# Designing a minibinder for an Alistipes thioredoxin family protein

The target is a thioredoxin family protein from uncultured Alistipes sp.

Target sequence: MMKKMLLFLLLAGSTAAAGAQVRFEKLTMTEACAKARRSGKLLFVDLYASWCPPCRMMDKQVFPRHDVGALLAEHCVCVKFDIDRPEGRELARHYGVAAVPTYLICTADGEPLGRIAGAVDAPQFMKDVQTLLDRHRKASGGADAPPAGSSAGASDASDAAPGGGAAVSRRQGLSGAAAQSRGV

Starting binder sequence: MPRRYTVNALYDPELDRPMWQVTPDDEPDRPVAGAAEVDGRYVVYGLDGAISEELRRAALDLLEQ

Co-folded model of the target and the binder:
């Protein structure tokens, strides 16, 4: 039953620089996660809307580029979801998406590594994607084999009480004035 | 002082749904963002590229009032 002799040739070619445009697969999120797990890849998830002009700009100017397609195909299973449709709407709620387009890079378990919010031109898009991929590579011990055993006793689970300065702001329930810019 | 914005309702005949456009008060003839309501929540987009956190928050605050 074997039929994909051409496919093997493509795999042996490894000419990622001349790859095809971005291929968004028609999978549910569950199916995409399973495929990413089987392939040892991440997920690239495009949350878009049909009424979103910058989403259409990305479809016309960025995703058709072969260098963008090669980068994403090497590292990710790519899927897209319309936030007006049931699955896209649930994913937007789950990931807290309030702007379109939003591009998520996730692990195969659906855990977000980061996101790109809004449309950007292709050079910036590739830079942003590469930054997220590099972050994952470092966190997972990548091929560069970073030194193991960095056991610094710095295990302040509860966000070291901000004596450090970036303490930041997190629990301030203030919000009053800013919440209301309506009509200003 | 933070930049001020105004939200204006739009009708998009192709979509036949309410849309909104955000203009800065100091450049009222230059829209910088748009929005629609999805599932009871507003979702925004930037007209000139990535939407800054400041603009996204300002737009959502105006729309949700």
């Amino acid at each position: 039953m074997m039929k994909k002799m051409l496919l093997f040739l493509l795999l042996a070619g490894s000419t990622a620089a001349a790859g095809a445009q971005v291929r968004f697969e028609k999978l549910t999120m569950t199916e995409a996660c399973a495929k990413a797990r089987r392939s040892g890849k991440l997920l690239f998830v495009d949350l878009y809307a049909s009424w979103c002009p910058p989403c259409r700009m990305m479809d016309k100017q960025v995703f058709p580029r072969h260098d963008v397609g090669a980068l994403l195909a090497e590292h990710c299973v790519c899927v897209k979801f319309d936030i007006d449709r049931p699955e896209g709407r649930e994913l937007a709620r789950h990931y807290g998406v309030a702007a379109v387009p939003t591009y998520l890079i996730c692990t195969a378990d659906g855990e977000p590594l980061g996101r790109i919010a809004g449309a950007v031109d292709a050079p910036q898009f590739m830079k942003d994607v590469q930054t997220l991929l590099d972050r994952h590579r470092k966190a997972s011990g990548g091929a560069d084999a970073p030194p193991a055993g960095s056991s610094a006793g710095a295990s302040d689970a509860s966000d070291a009480a901000p004596g450090g300065g970036a303490a930041v702001s997190r629990r301030q329930g203030l919000s009053g004035a800013a919440a209301q810019s309506r009509g200003v | 002082m933070p930049r001020r914005y105004t939200v204006n309702a739009l009708y998009d005949p192709e979509l036949d749904r309410p849309m909104w456009q955000v203009t800065p008060d100091d450049e009222p003839d230059r829209p910088v963002a748009g929005a629609a309501e999805v599932d009871g929540r507003y979702v925004v987009y930037g007209l000139d590229g990535a939407i800054s956190e400041e603009l996204r928050r300002a737009a959502l605050d105006l729309l949700e009032q």

Every structure and effect described here is a computer prediction, and nothing has been measured.

## The binder's helix and the contacts around target W51

Gain, loss or no change from A58→Y in the binder? A large predicted loss. A58 sits in the binder's helix with no steady target contact, and with tyrosine there the complex cannot be modelled with confidence. No lost contact explains this, though the bulky ring may disturb the binder's own packing. The starting sequence remains the working design, the best so far and the basis for the next mutant.

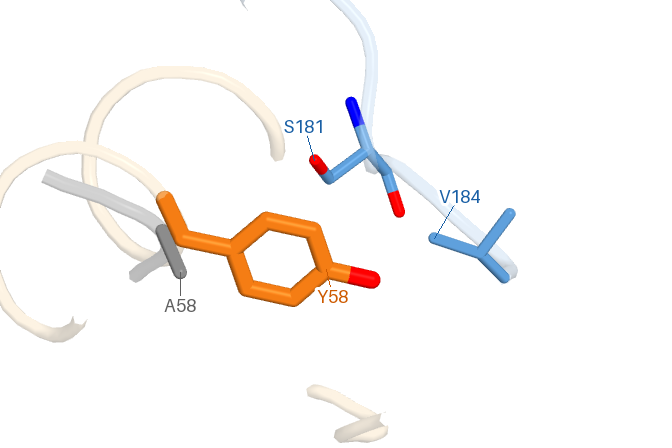
A58→Y laid onto the earlier pose near target S181 and V184, with the old side chain gray, the new one orange and target residues blue, as in all close-ups. In every panel, a dashed line is a polar contact in that particular model; the discussion ignores those that don't recur across predictions.

Does M19→W improve binding to the target? No, it is predicted to make binding much worse. M19, on the binder's second strand, rests against target W51, while the mutant finds no reliable placement. A flexible methionine can probably mould itself to that ring in a way a rigid tryptophan cannot. M19 stays.

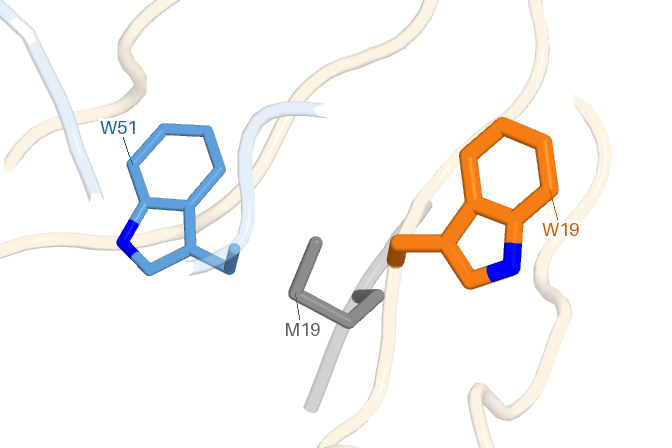
M19→W beside target W51.

Relative to the working design, would A50→F be expected to raise or lower binding? Neither; it would likely leave binding about the same. This binder loop position makes a backbone hydrogen bond with target A119 with either side chain. The pose shifts and binder G49 also bonds to the A119 backbone, but the phenyl ring finds no steady partner. The change is not kept.

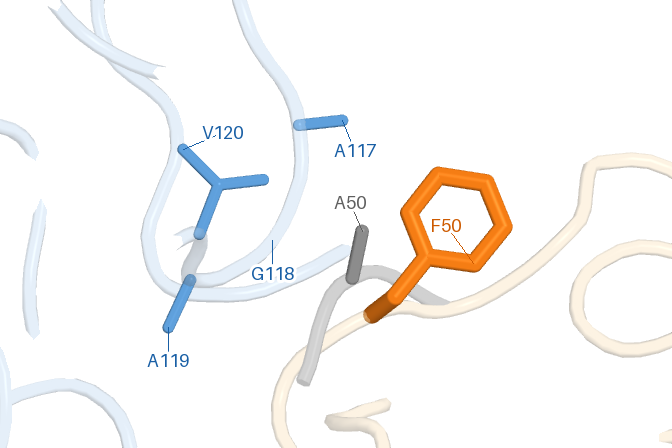
A50→F near target A117, G118, A119 and V120.

Good or bad for binding: R17→L together with L62→I? Very bad, according to the prediction. R17, on the binder's second strand, lies against target W51 and forms a salt bridge with target D84. L62, in the helix, hydrogen-bonds through its backbone to target R182. The mutant has no dependable pose. Leucine cannot pair with an acid, and the branched isoleucine is less suited to a helix, so either could contribute. Both are dropped.

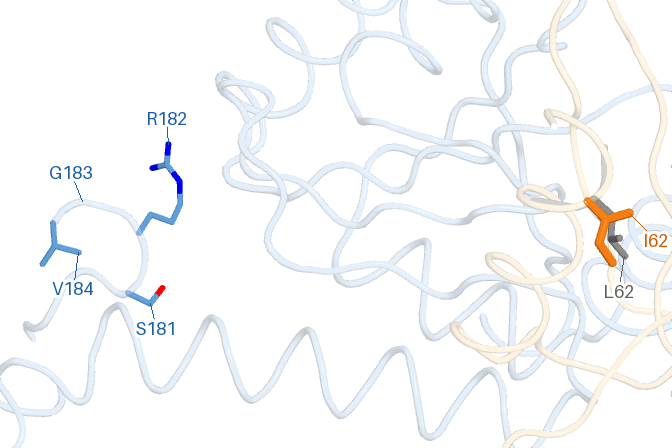
L62→I near target S181, R182, G183 and V184.

What happens to affinity when L15→Y and A50→K are introduced? Predicted affinity rises. Both positions are in binder loops. L15 only touches target W51, whereas Y15 packs against target S50 and W51 and hydrogen-bonds to the S50 backbone and to target R56. Tyrosine suits such a spot, offering a ring for packing and a hydroxyl for polar partners. K50 keeps the backbone bond to target A119 and adds contact with target V120, presumably through its hydrocarbon stem.

The pose shifts, and binder G49 bonds to A119, as it does in the neutral A50→F mutant. The new side-chain contacts are therefore the likelier cause, though neither change can be credited alone. Both enter the working design.

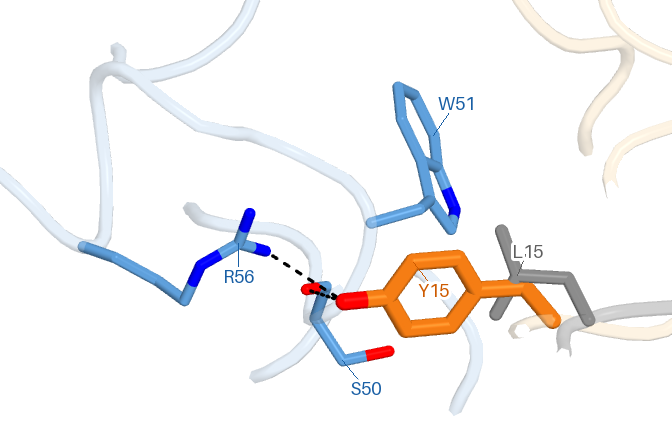
L15→Y with target S50, W51 and R56, the old binder laid onto the new pose.

## The binder's sheet and its surroundings

Gain, loss or no change from W20→F with Y45→H? A large loss in predicted binding. Y45, on the binder's fourth strand, lies across target W51, P53, P54 and V100. The mutant docks differently, with H45 touching target W51 and I83. The smaller, more polar histidine may cover the proline patch poorly. Position 20, on the second strand, has no steady target contact either way, but shrinking it could affect the fold. Neither change is kept.

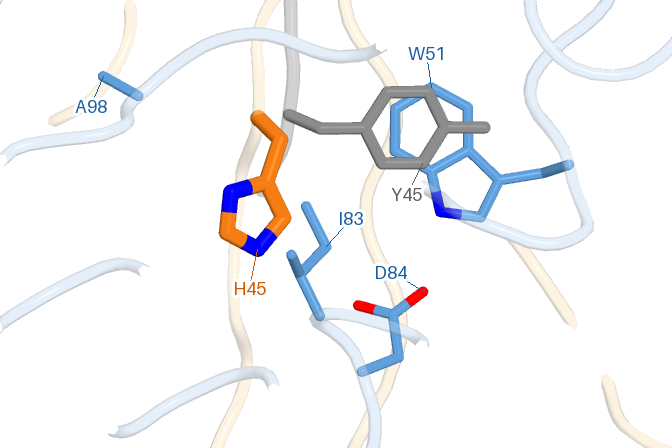
Y45→H with target W51, I83, D84 and A98, the old binder laid onto the new pose.

Do R17→Q and E53→Y improve binding? No, the pair is predicted to be roughly neutral. Q17 gives up the salt bridge to target D84 and only grazes target W51, and as the pose shifts, binder M19 also loses W51. Helix position 53 makes no steady target contact before or after. The salt bridge thus seems dispensable, unless Y53 compensates indirectly, and its loss alone probably does not explain the R17→L, L62→I result. The working design is unchanged.

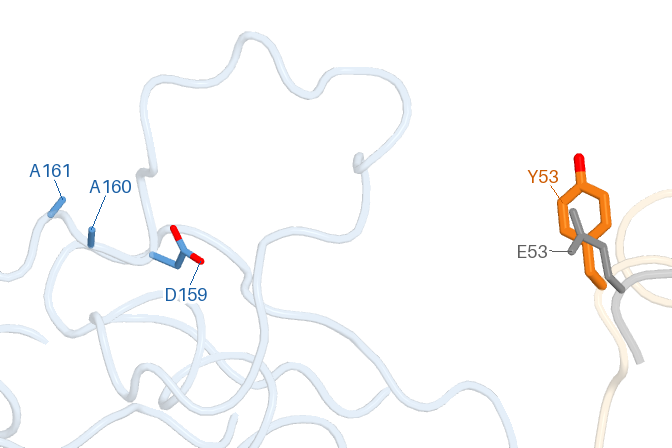
E53→Y near target D159, A160 and A161.

Relative to the working design, would L10→Y be expected to raise or lower binding? Raise it, most likely. Position 10 is on the binder's first strand, and neither leucine nor tyrosine holds a steady target contact there. The pose shifts, but the contacts do not explain the gain; the ring might help support the binder's sheet. Y10 is carried forward alongside Y15 and K50.

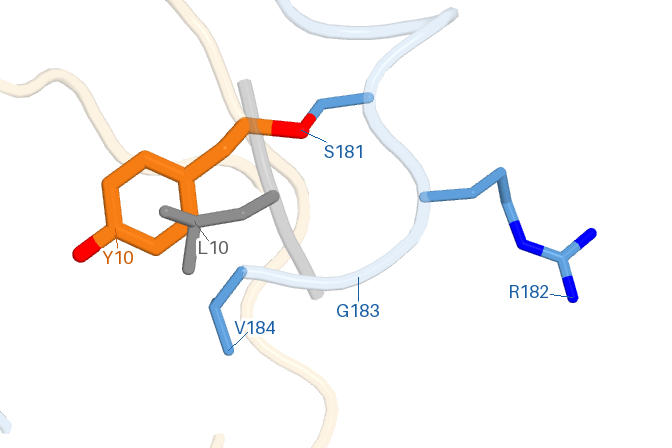
L10→Y near target S181, R182, G183 and V184.

Good or bad for binding: A36→R with Y45→H? Very bad, as modelled. A36, on the binder's third strand, sits against target W51, and Y45 now covers target C52 as well as W51, P53, P54 and V100. The mutant yields no trustworthy complex. A long, charged arginine may not fit where a methyl group meets the tryptophan. However, H45 also appears in an earlier large loss, so the blame cannot be divided. Both are discarded.

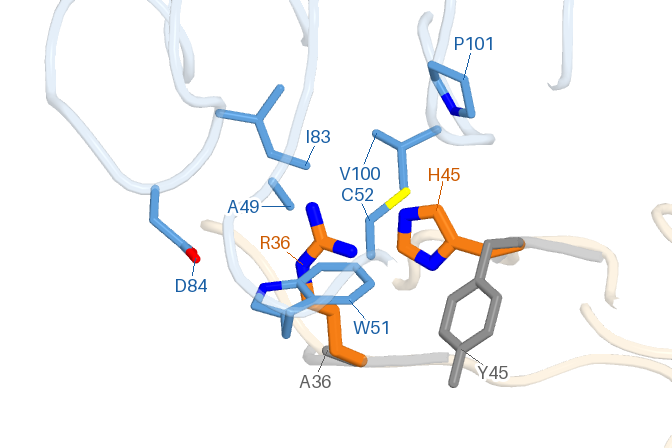
A36→R and Y45→H laid onto the earlier pose, with target A49, W51, C52, I83, D84, V100 and P101.

What happens to affinity when R57→E is introduced? Predicted affinity holds about steady, with a shift in pose. Neither residue at this position in the binder's helix has a lasting target contact, which may be why reversing the charge matters so little. R57 is retained.

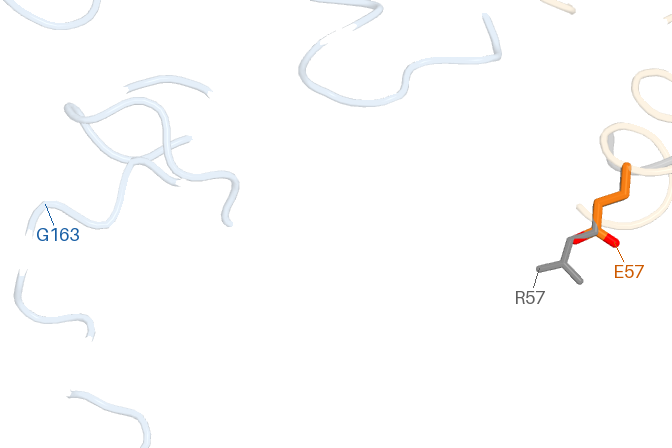
R57→E near target G163.

Gain, loss or no change from V43→R? A large computed loss. V43, on the binder's fourth strand, nestles among target W51, I83, A98, A99 and V100. With arginine, no convincing pose emerges. A compact hydrophobic side chain suits these nonpolar surroundings, while arginine would probably crowd them and bury a charge. V43 stays.

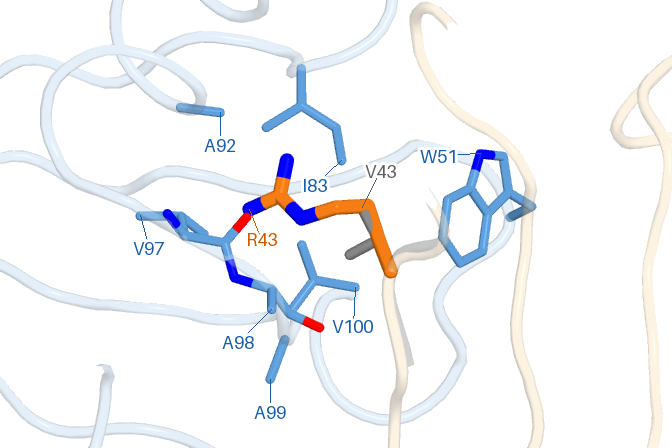
V43→R laid onto the earlier pose, with target W51, I83, A92, V97, A98, A99 and V100.

## The loop facing target A119 and the binder's ends

Do G49→F and Q65→L improve binding? No, they are predicted to make it much worse. Binder G49 makes a backbone hydrogen bond with target A119, whereas F49 only brushes target A117, A119 and V120. The pose shifts, and binder Y15 loses its hold on target S50 and W51, touching target D84 instead. Position 65, the binder's last residue, has no steady target contact in either form. That makes the loop change the likelier cause, though it is not isolated. Neither is adopted.

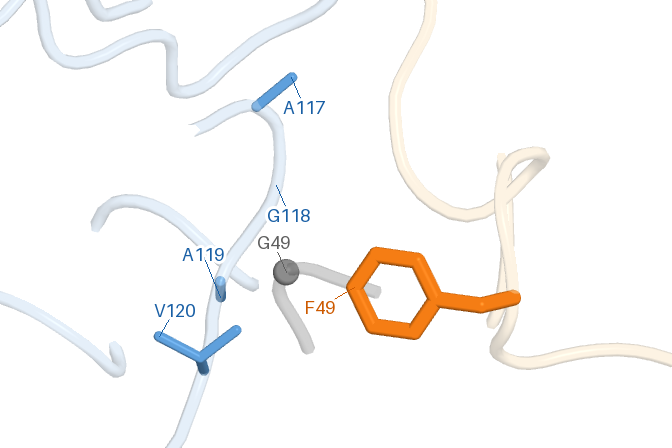
G49→F with target A117, G118, A119 and V120, the old binder laid onto the new pose.

Relative to the working design, would R17→Y with G49→W be expected to raise or lower binding? Lower it, most likely, and by a lot. Y17 still packs on target W51 and replaces the salt bridge to target D84 with a hydrogen bond. W49 spreads over target M57, Q61, V62, A119, V120 and D121, but loses the backbone bond to A119. In the shifted pose, binder V38 leaves target I83 and binder V43 leaves target A98.

Both aromatic replacements for G49 come with large losses, suggesting that glycine's small size or backbone freedom lets the rest of the interface seat properly. New contacts at the edge need not make up for lost ones at the centre. The pair is set aside.

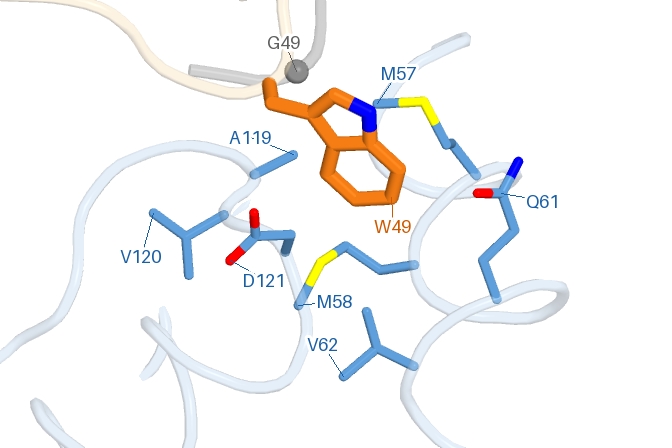
G49→W among target M57, M58, Q61, V62, A119, V120 and D121.

Good or bad for binding: R4→M? Neither, in the prediction. This loop position near the binder's N-terminus has no steady target contact as arginine or methionine. The pose shifts, and a salt bridge that the working design makes between binder D39 and target R93 disappears, apparently at little cost. R4 stays.

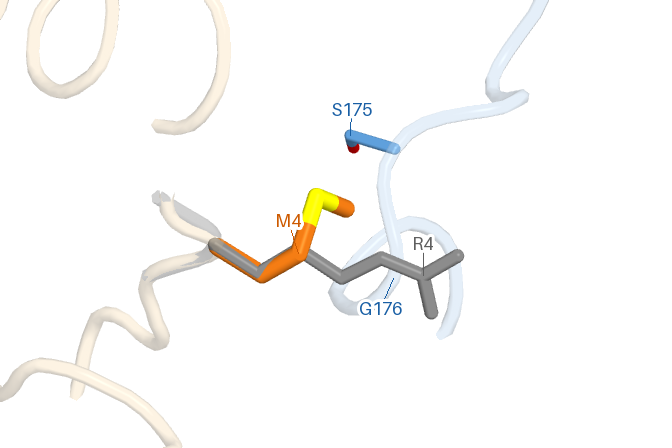
R4→M near target S175 and G176, the old binder laid onto the new pose.

## The fourth strand and positions outside the interface

What happens to affinity when Y45→F and Q65→Y are introduced? Predicted affinity falls. Binder F45 keeps tyrosine's contacts with target W51, P53, P54 and V100, but loses target C52 as the pose shifts. Position 65 remains without a steady contact. The drop is milder than in the mutants carrying H45, consistent with a six-membered ring doing much of the work and the hydroxyl completing the fit. A contribution from Y65 cannot be excluded. Neither change is kept.

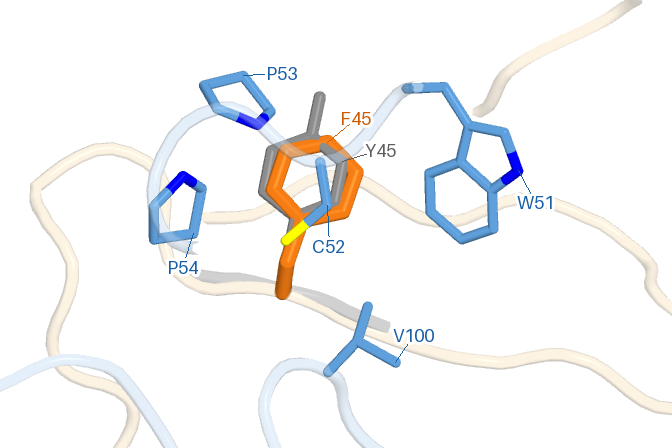
Y45→F against target W51, C52, P53, P54 and V100.

Gain, loss or no change from Y5→D with D12→S? A large predicted loss. Both lie on the binder's first strand, with no steady target contact before or after. The pose shifts and binder K50 loses target V120, which seems too little to explain the drop. Aspartate is a poor strand former, so damage to the fold is one possibility. Both are left behind.

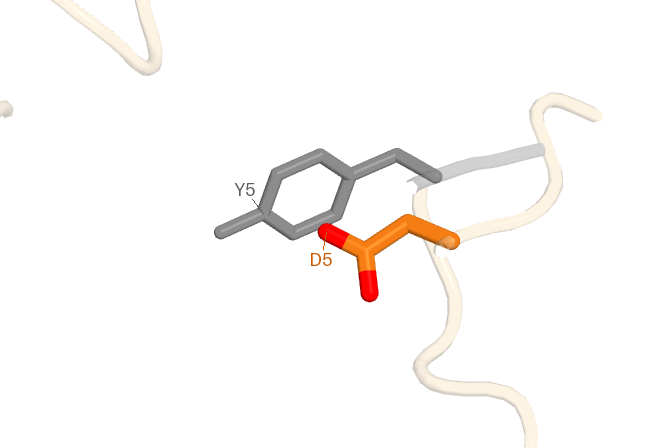
Y5→D, with the old binder laid onto the new pose and no target residue close enough to draw.

Does V44→R improve binding? No, modelled binding is much worse. V44, on the binder's fourth strand, makes backbone hydrogen bonds with target A98 and V100 and packs against target A99. R44 keeps those bonds but loses the packing, and the binder takes a different pose. Backbone pairing alone therefore seems insufficient; valine probably also steadies the strand and sets its fit against A99. V44 stays.

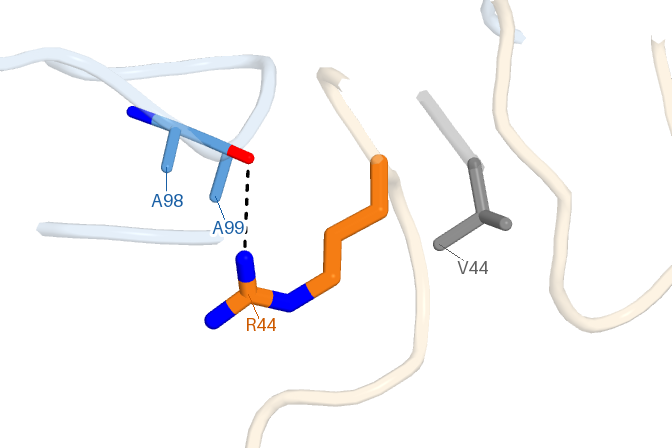
V44→R beside target A98 and A99.

Relative to the working design, would Y45→P with Q65→E be expected to raise or lower binding? Lower it sharply, most likely. Binder Y45 covers target W51, C52, P53, P54 and V100, while Q65 has no steady contact. The mutant cannot be placed on the target with any certainty. Proline removes both the aromatic ring and a backbone NH, and could distort the strand right beside V44. It is the stronger suspect, though not tested alone. Both changes are dropped.

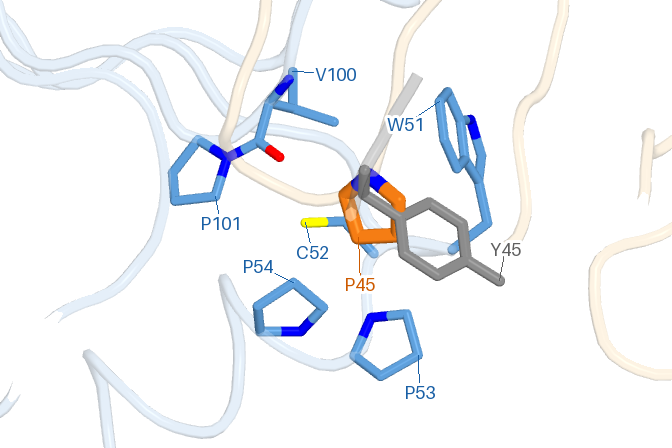
Y45→P laid onto the earlier pose, with target W51, C52, P53, P54, V100 and P101.

## What this target wants from a binder

The best design overall carries L10→Y, L15→Y and A50→K. It is predicted to bind far better than the starting design, and its interface is modelled with confidence.

Final binder sequence: MPRRYTVNAYYDPEYDRPMWQVTPDDEPDRPVAGAAEVDGRYVVYGLDGKISEELRRAALDLLEQ

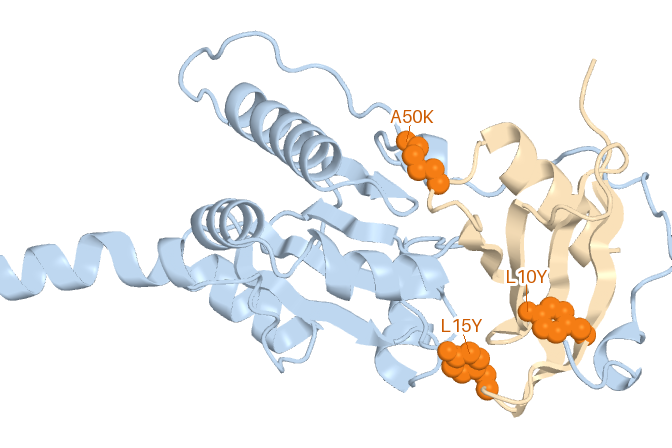
The whole final complex, with the target pale blue, the binder pale orange and the side chains that differ from the start as orange spheres.

The predictions favor a binder that surrounds target W51 and pairs a strand with the target backbone at A98 and V100. That binder strand does best with compact hydrophobic valines at 43 and 44 and tyrosine at 45, covering target W51 through P54. Flexible M19 and small A36 complete the packing around W51, and V38 meets target I83.

At the edges, the predictions favor binder Y15, for packing and hydrogen bonds, together with K50 against target V120. Glycine at 49 is preferred, with its backbone bonded to target A119. Y10 helps without a steady contact. The salt bridges from binder R17 to target D84 and from binder D39 to target R93 appear less essential.

The changes to avoid, by these predictions, are arginine at binder positions 43 or 44, tryptophan at 19 and tyrosine at 58. Aromatic rings at 49, arginine at 36 and replacements for Y45 also look unfavorable, though each appears only alongside another change. Positions away from the target deserve care too, since they can shift predicted binding in either direction.